# Design review: a minibinder for 7-alpha-hydroxysteroid dehydrogenase

The target is a Bacteroidota 7-alpha-hydroxysteroid dehydrogenase, possibly a single domain of it. The binder has 72 residues.

Target sequence: MEESGYGSIVNITSMSSVDKEAAMSIYSSSKAALNHMAANLAYDFGPMGVRVNCVGTGATRTAALASVLTPEMEERMLRHTPLQRLGEVDDVARAVLFLASPAASWISGQVIFVNGGGRQTLD

Starting binder: PRVIERRFRNYDEASDFILELYRRGAKILAVEIRDEDGEVITVMHFDKGAPVPRIVYPSDAPVTARIVLEEN

Structure prediction before any mutation:
């Protein structure tokens, strides 16, 4: 990723937004828009050596999630999270570092879900 | 390298500022954009003056951008 104007852009969609009642709905609705944005930017800027990817996060223990989290919600999230724990901020940070690095040199236009194997839809 | 750290009214304003820096000839090496809670929502790394696209993020909340520029 050197001589042809190399770049890497990673956008992160966090469930930590302040809209409590719409957190999962906003995430699902925004997914299609983020997919199209990443694919469009990767297509337009790929010839110049710029990769564009998005990270979609699952149930990650941030301050914003904690403000809406109930025992019932946590049980449901863990029931549908194969790795059987909530994500931590560092789980997301490591995925972003990977996508920004040369190790991900052939990955562009993608949405990578960092969610412990959980579901990305409301159903 | 020079570092600009600045709060913006929303993501669009930060993206416009970064794009304008690029259009005026700044060599942007890295950008980190954080939301109000300090969580990173965008990371950019550039080499050799790669083009900087305009990025839209579905939120009107304030953000902070840390922009690393190459010195002349």
């Amino acid at each position: 990723m050197e001589e042809s104007g190399y770049g890497s852009i990673v956008n992160i969609t966090s469930m930590s937004s302040v809209d409590k009642e719409a957190a999962m709905s906003i995430y699902s609705s925004s997914k299609a828009a983020l997919n199209h944005m990443a694919a469009n930017l990767a297509y337009d800027f790929g010839p110049m050596g710029v990769r564009v990817n998005c990270v979609g996060t699952g149930a990650t223990r941030t301050a914003a999630l904690a403000s809406v989290l109930t025992p019932e919600m946590e049980e449901r999230m863990l029931r549908h999270t194969p790795l059987q724990r909530l994500g931590e901020v560092d789980d997301v940070a490591r995925a972003v570092l990977f996508l920004a690095s040369p190790a991900a040199s052939w990955i562009s236009g993608q949405v990578i879900f960092v969610n412990g194997g959980g579901r990305q839809t409301l159903d | 390298p020079r570092v600009i750290e600045r709060r913006f009214r929303n993501y669009d304003e930060a993206s416009d500022f970064i794009l304008e820096l690029y259009r005026r000839g700044a060599k942007i090496l890295a950008v980190e954009i954080r939301d109000e809670d300090g969580e990173v929502i965008t990371v950019m790394h550039f080499d050799k003056g790669a083009p900087v696209p305009r990025i839209v993020y579905p939120s009107d909340a304030p953000v902070t951008a840390r922009i690393v520029l190459e010195e002349n």

The site centres on target strand Y6–I12, flanked by helical residues including M37, F45, M48, V96 and A100. The binder's third strand pairs with it: I41, V43, H45 and D47 form backbone hydrogen bonds with target I12, V10, S8 and Y6, respectively. The following binder loop lies against target G5, I9, F45, M48 and V50.

All structures and binding effects here are computed, not measured. Each round mutates the template, meaning the best design so far, and is compared with it.

## 1. A50L/P53D

With A50L/P53D, the modelled interface deteriorates sharply. In the template, binder loop residues A50 and P53 rest on target G5 and on I9 and F45, respectively; the variant has no reliable placement. A carboxylate probably suits this hydrophobic patch poorly, and leucine may crowd the target, but neither effect is isolated.

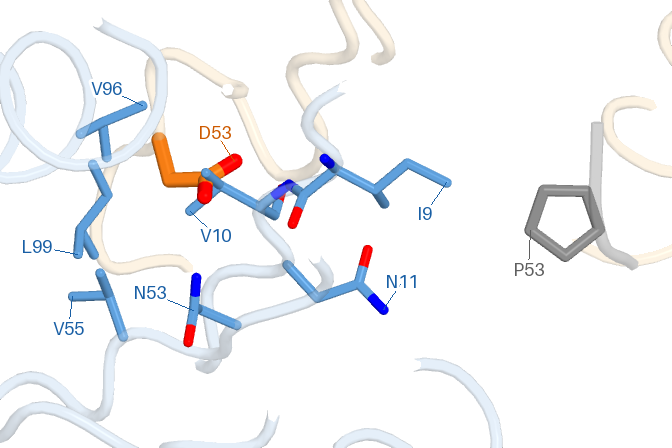
P53D overlaid on the template's pose near target I9, V10 and V96, with the old side chain gray, the new one orange and target residues blue. Throughout, dashed lines are the polar contacts of just the one model drawn; only those that persist from model to model count as bonds in the text.

## 2. Y11F/K48G

Y11F/K48G underperforms badly in silico. Binder Y11, in the first helix, only grazes target N11, as loop residue K48 does target E2, E3 and G5. Such marginal contacts do not explain why the variant lacks a dependable pose.

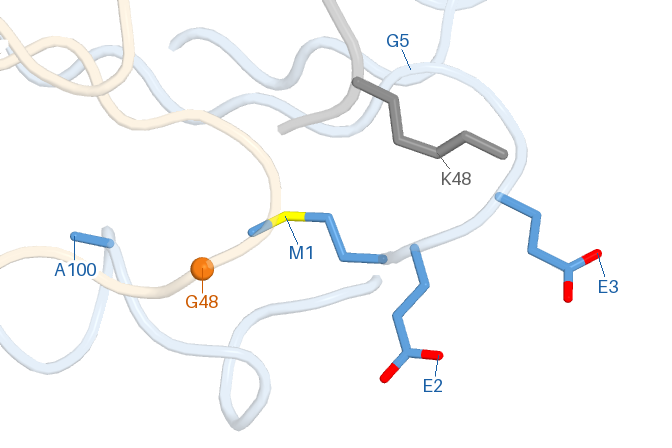
K48G overlaid on the template's pose beside target E2, E3 and G5.

## 3. D47E

D47E is predicted to be harmless but no better, so the template stands. Glutamate keeps the backbone hydrogen bond to target Y6 while losing the packing against it. Binder H45 gains contact with target A100, possibly compensating.

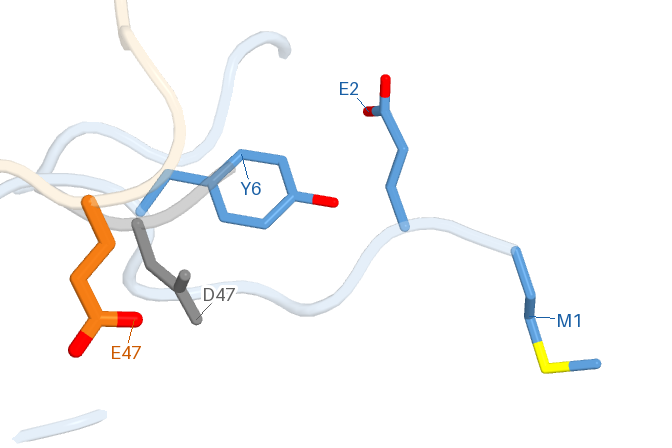
D47E with target M1, E2 and Y6.

## 4. T42S

T42S makes the modelled interaction much weaker. Binder T42 hydrogen-bonds to target N11 from the pairing strand. Serine retains a hydroxyl yet gives no convincing complex, suggesting that threonine's branched shape steadies the strand or orients that bond.

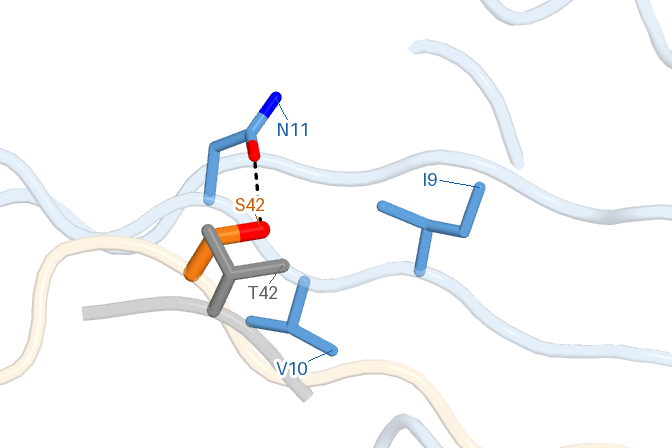
T42S with target I9, V10 and N11.

## 5. V43F/A50K

V43F/A50K is predicted to be very harmful. Binder V43 pairs with target V10 and sits against V96, while binder A50 meets target G5. The variant cannot be placed reliably, and either larger side chain might obstruct strand pairing.

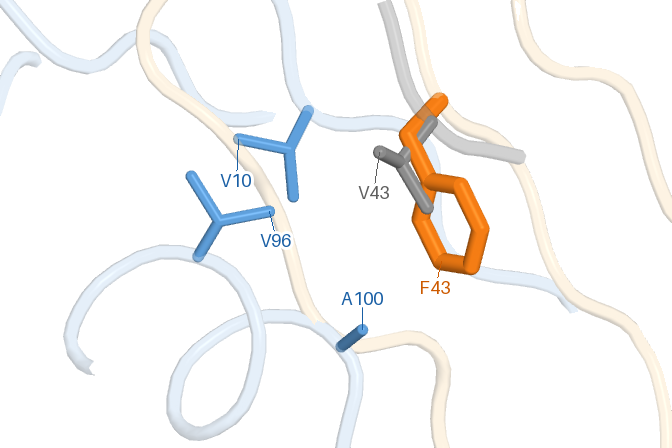
V43F overlaid on the template's pose near target V10, V96 and A100.

## 6. F46Y

The modelled interface deteriorates greatly with F46Y. Binder F46 leans from the pairing strand onto target I9, whereas tyrosine leaves the pose uncertain. The added hydroxyl may fit poorly in nonpolar surroundings.

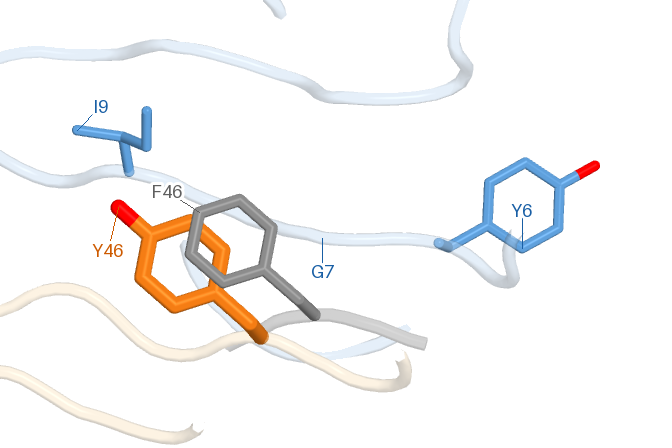
F46Y with target Y6, G7 and I9.

## 7. K48G/Y57F

K48G/Y57F underperforms the template by a wide margin in silico. These binder loop mutations remove the lysine near the target's N-terminus and the hydroxyl of Y57, a residue that hydrogen-bonds to the backbone of target I12. No trustworthy pose emerges, and this round cannot apportion blame.

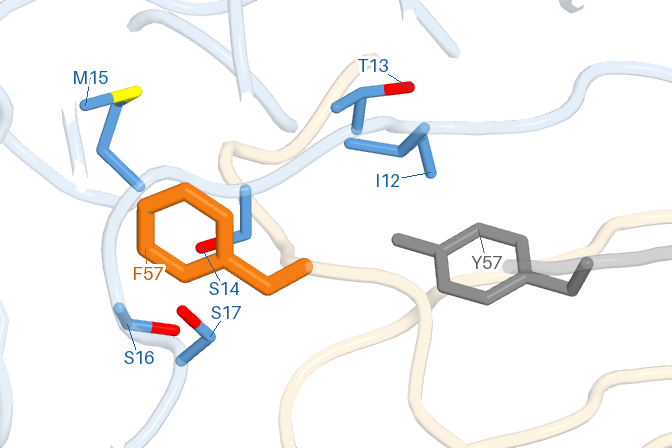
Y57F overlaid on the template's pose along target I12–S17.

## 8. Y57F

Y57F alone is about neutral in silico and is not kept. Binder F57 has no persistent target contact, and binder F46 and P51 release target I9 and F45. Meanwhile, binder E39 gains a hydrogen bond to target T62, and binder H45 reaches target A100. The tyrosine's bond looks dispensable, which casts suspicion on K48G in rounds 2 and 7, perhaps through added loop flexibility.

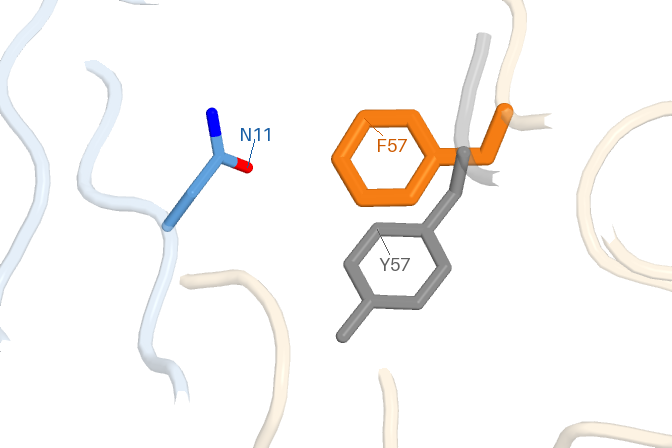
Y57F near target N11, with the old binder overlaid on the new pose.

## 9. H45V

With H45V the modelled interface improves, and this becomes the template. Binder V45 preserves the backbone pairing with target S8 and adds packing against A100. Valine's preference for strands and its compact nonpolar shape plausibly both help. In the binder loop, I55 gains target F45, while P51 loses target F45 and V50.

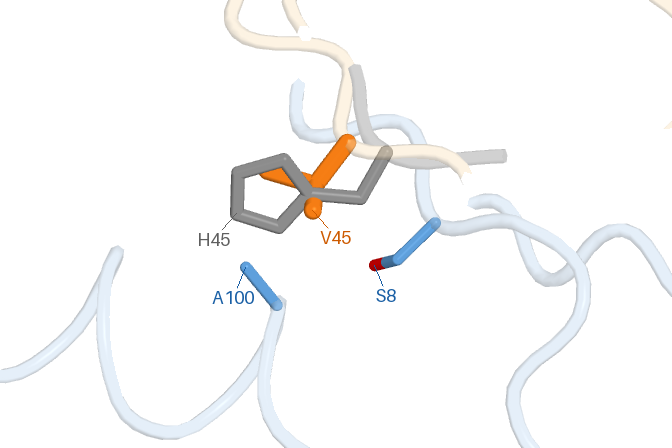
H45V with target S8 and A100.

## 10. F46T

F46T leaves the modelled interaction far weaker. Binder F46, now against target G7, gives way to a threonine that hydrogen-bonds to the backbone of target Y6. The pose shifts: binder A50 leaves target Y6, binder I55 trades target I9 and F45 for M37, and binder P53 reaches target L41. Together with F46Y, this suggests a need for fully nonpolar bulk here.

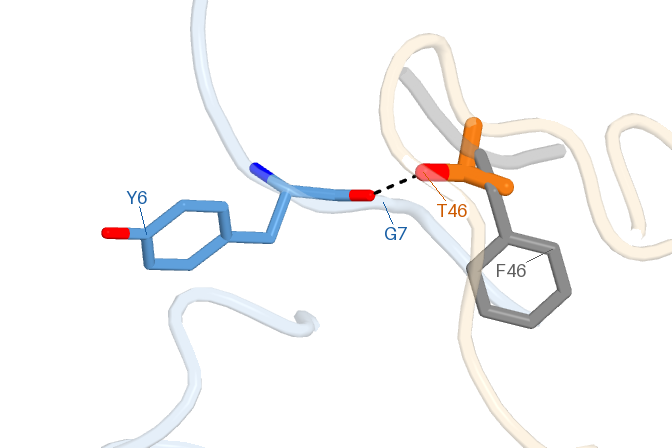
F46T with target Y6 and G7.

## 11. E39D/V40A

E39D/V40A performs much like the template in silico and is set aside. In the loop before the pairing strand, binder D39 stays against target T62 and adds a hydrogen bond to the A63 backbone, but A40 mostly loses valine's contact with target I12. Binder D37, F46 and K48 gain target A64, I9 and E3, respectively, while binder I55 loses target F45. Gains and losses may cancel.

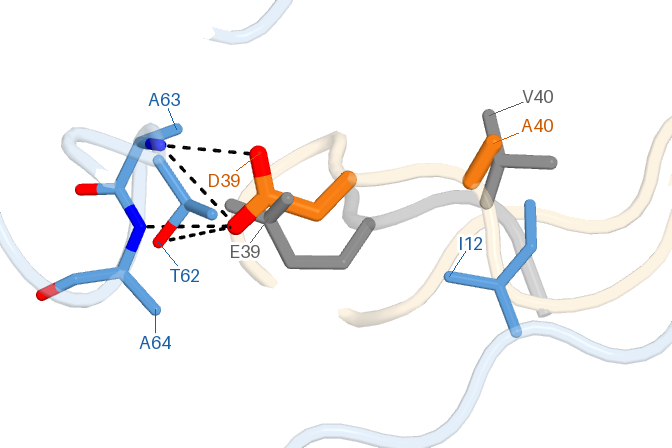
E39D/V40A with target I12, T62, A63 and A64.

## 12. A50R

A50R is predicted to be severely harmful. Binder A50 nestles against target Y6 in the template, and arginine yields no credible pose. Limited room is a likely reason, consistent with the earlier leucine and lysine variants.

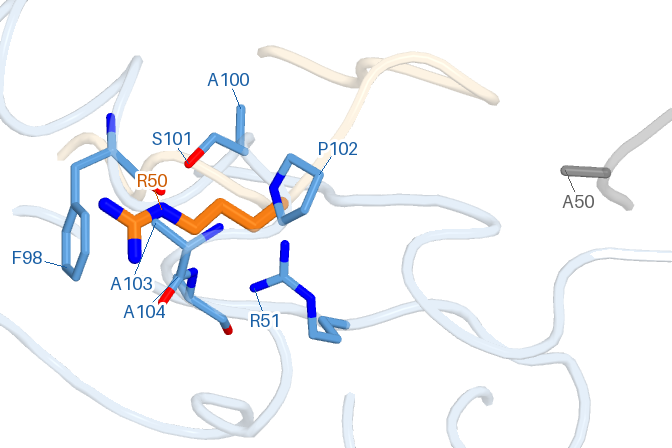
A50R overlaid on the template's pose near target R51, F98 and A100–A104.

## 13. D47H/R54K

D47H/R54K outperforms the template in silico, and both mutations carry forward. Like aspartate, binder H47 pairs with and lies against target Y6. In the binder loop, R54 only brushes target F45, and K54 makes no lasting contact. The contacts do not explain the gain, and neither mutation can be credited alone.

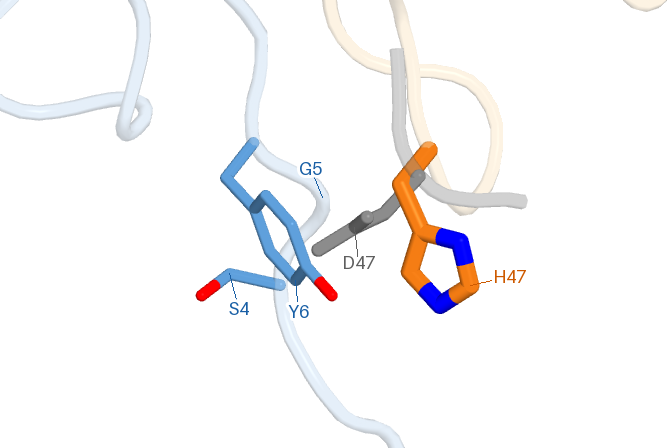
D47H with target S4, G5 and Y6.

## 14. P51K

The modelled interaction gets stronger with P51K, which joins the template. Binder P51 touches target M48 and V50 at this stage; lysine keeps only M48, presumably through its aliphatic stem. Binder V45, F46 and P53 pick up contacts with target A100, G7 and M48, respectively, so removing proline's constraint may let its neighbours settle.

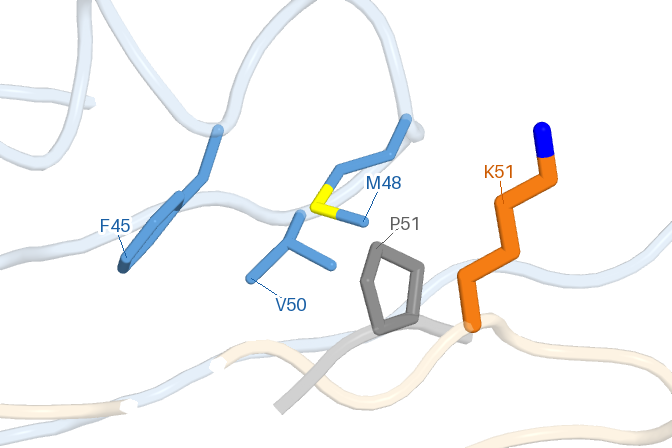
P51K with target F45, M48 and V50.

## 15. A50F/K51G

Under A50F/K51G, the modelled interface deteriorates substantially. Binder F50 retains target Y6 but loses G5, binder G51 scarcely reaches target M48, and binder P53 loses M48 too. Crowding at binder position 50, lost packing at 51, or both could be responsible.

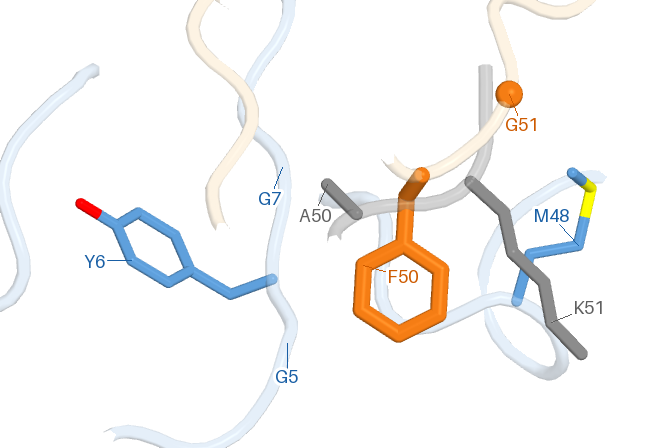
A50F/K51G with target G5, Y6, G7 and M48.

## 16. I55P

I55P is predicted to be harmless, with no clear gain, and is not adopted. Proline gives up isoleucine's loop contacts with target I9 and F45. Binder V56 meets target L41 and binder Y57 regains its hydrogen bond to the target I12 backbone, which may offset the loss.

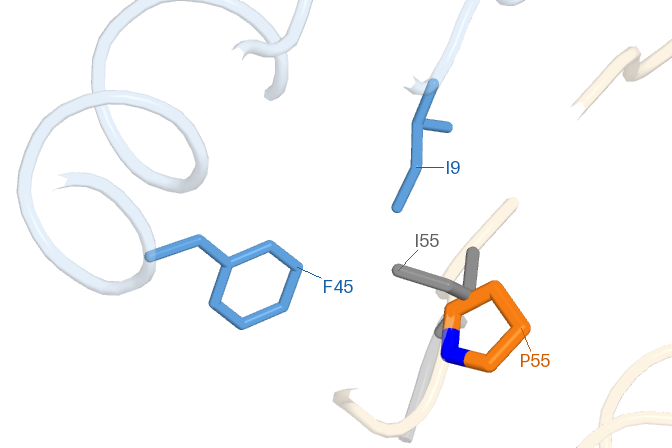
I55P with target I9 and F45.

## The resulting design

The best design comes from round 14 and carries H45V/D47H/P51K/R54K. It far outperforms the starting binder in silico, and its interface is predicted with confidence.

Final sequence: PRVIERRFRNYDEASDFILELYRRGAKILAVEIRDEDGEVITVMVFHKGAKVPKIVYPSDAPVTARIVLEEN

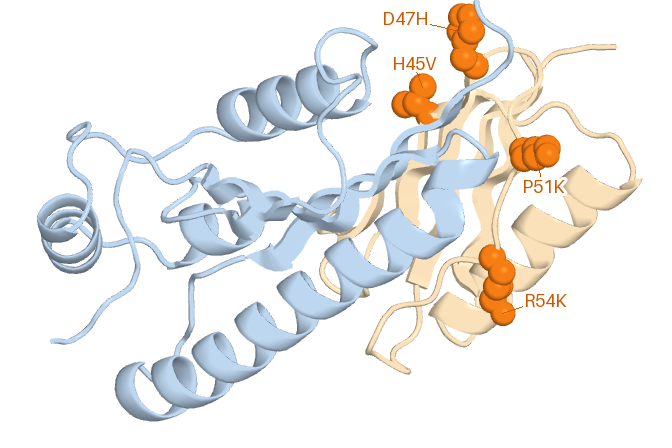
The final complex, with the target pale blue, the binder pale orange and the H45V/D47H/P51K/R54K side chains as orange spheres.

## What this target wants from a binder

The predictions favour a binder strand whose positions 41, 43, 45 and 47 pair with the backbone of target I12, V10, S8 and Y6. Along it, they favour branched side chains: threonine at 42 for target N11, and valines at 43 and 45 for target V96 and A100. Phenylalanine is preferred at 46, while 47 accepts aspartate, glutamate or histidine.

In the binder loop, the favoured arrangement puts a small alanine at 50 against target G5 and Y6, lysine at 51 along target M48, and proline at 53 on the hydrophobic patch of target F45, M48 and V50. Binder positions 39, 40, 55 and 57 tolerate the substitutions tried.

The predictions argue most directly against serine at binder position 42, tyrosine or threonine at 46, and bulk at 50. Glycine at 48 or 51, phenylalanine at 43 and aspartate at 53 are also suspect, though only on evidence from paired mutations.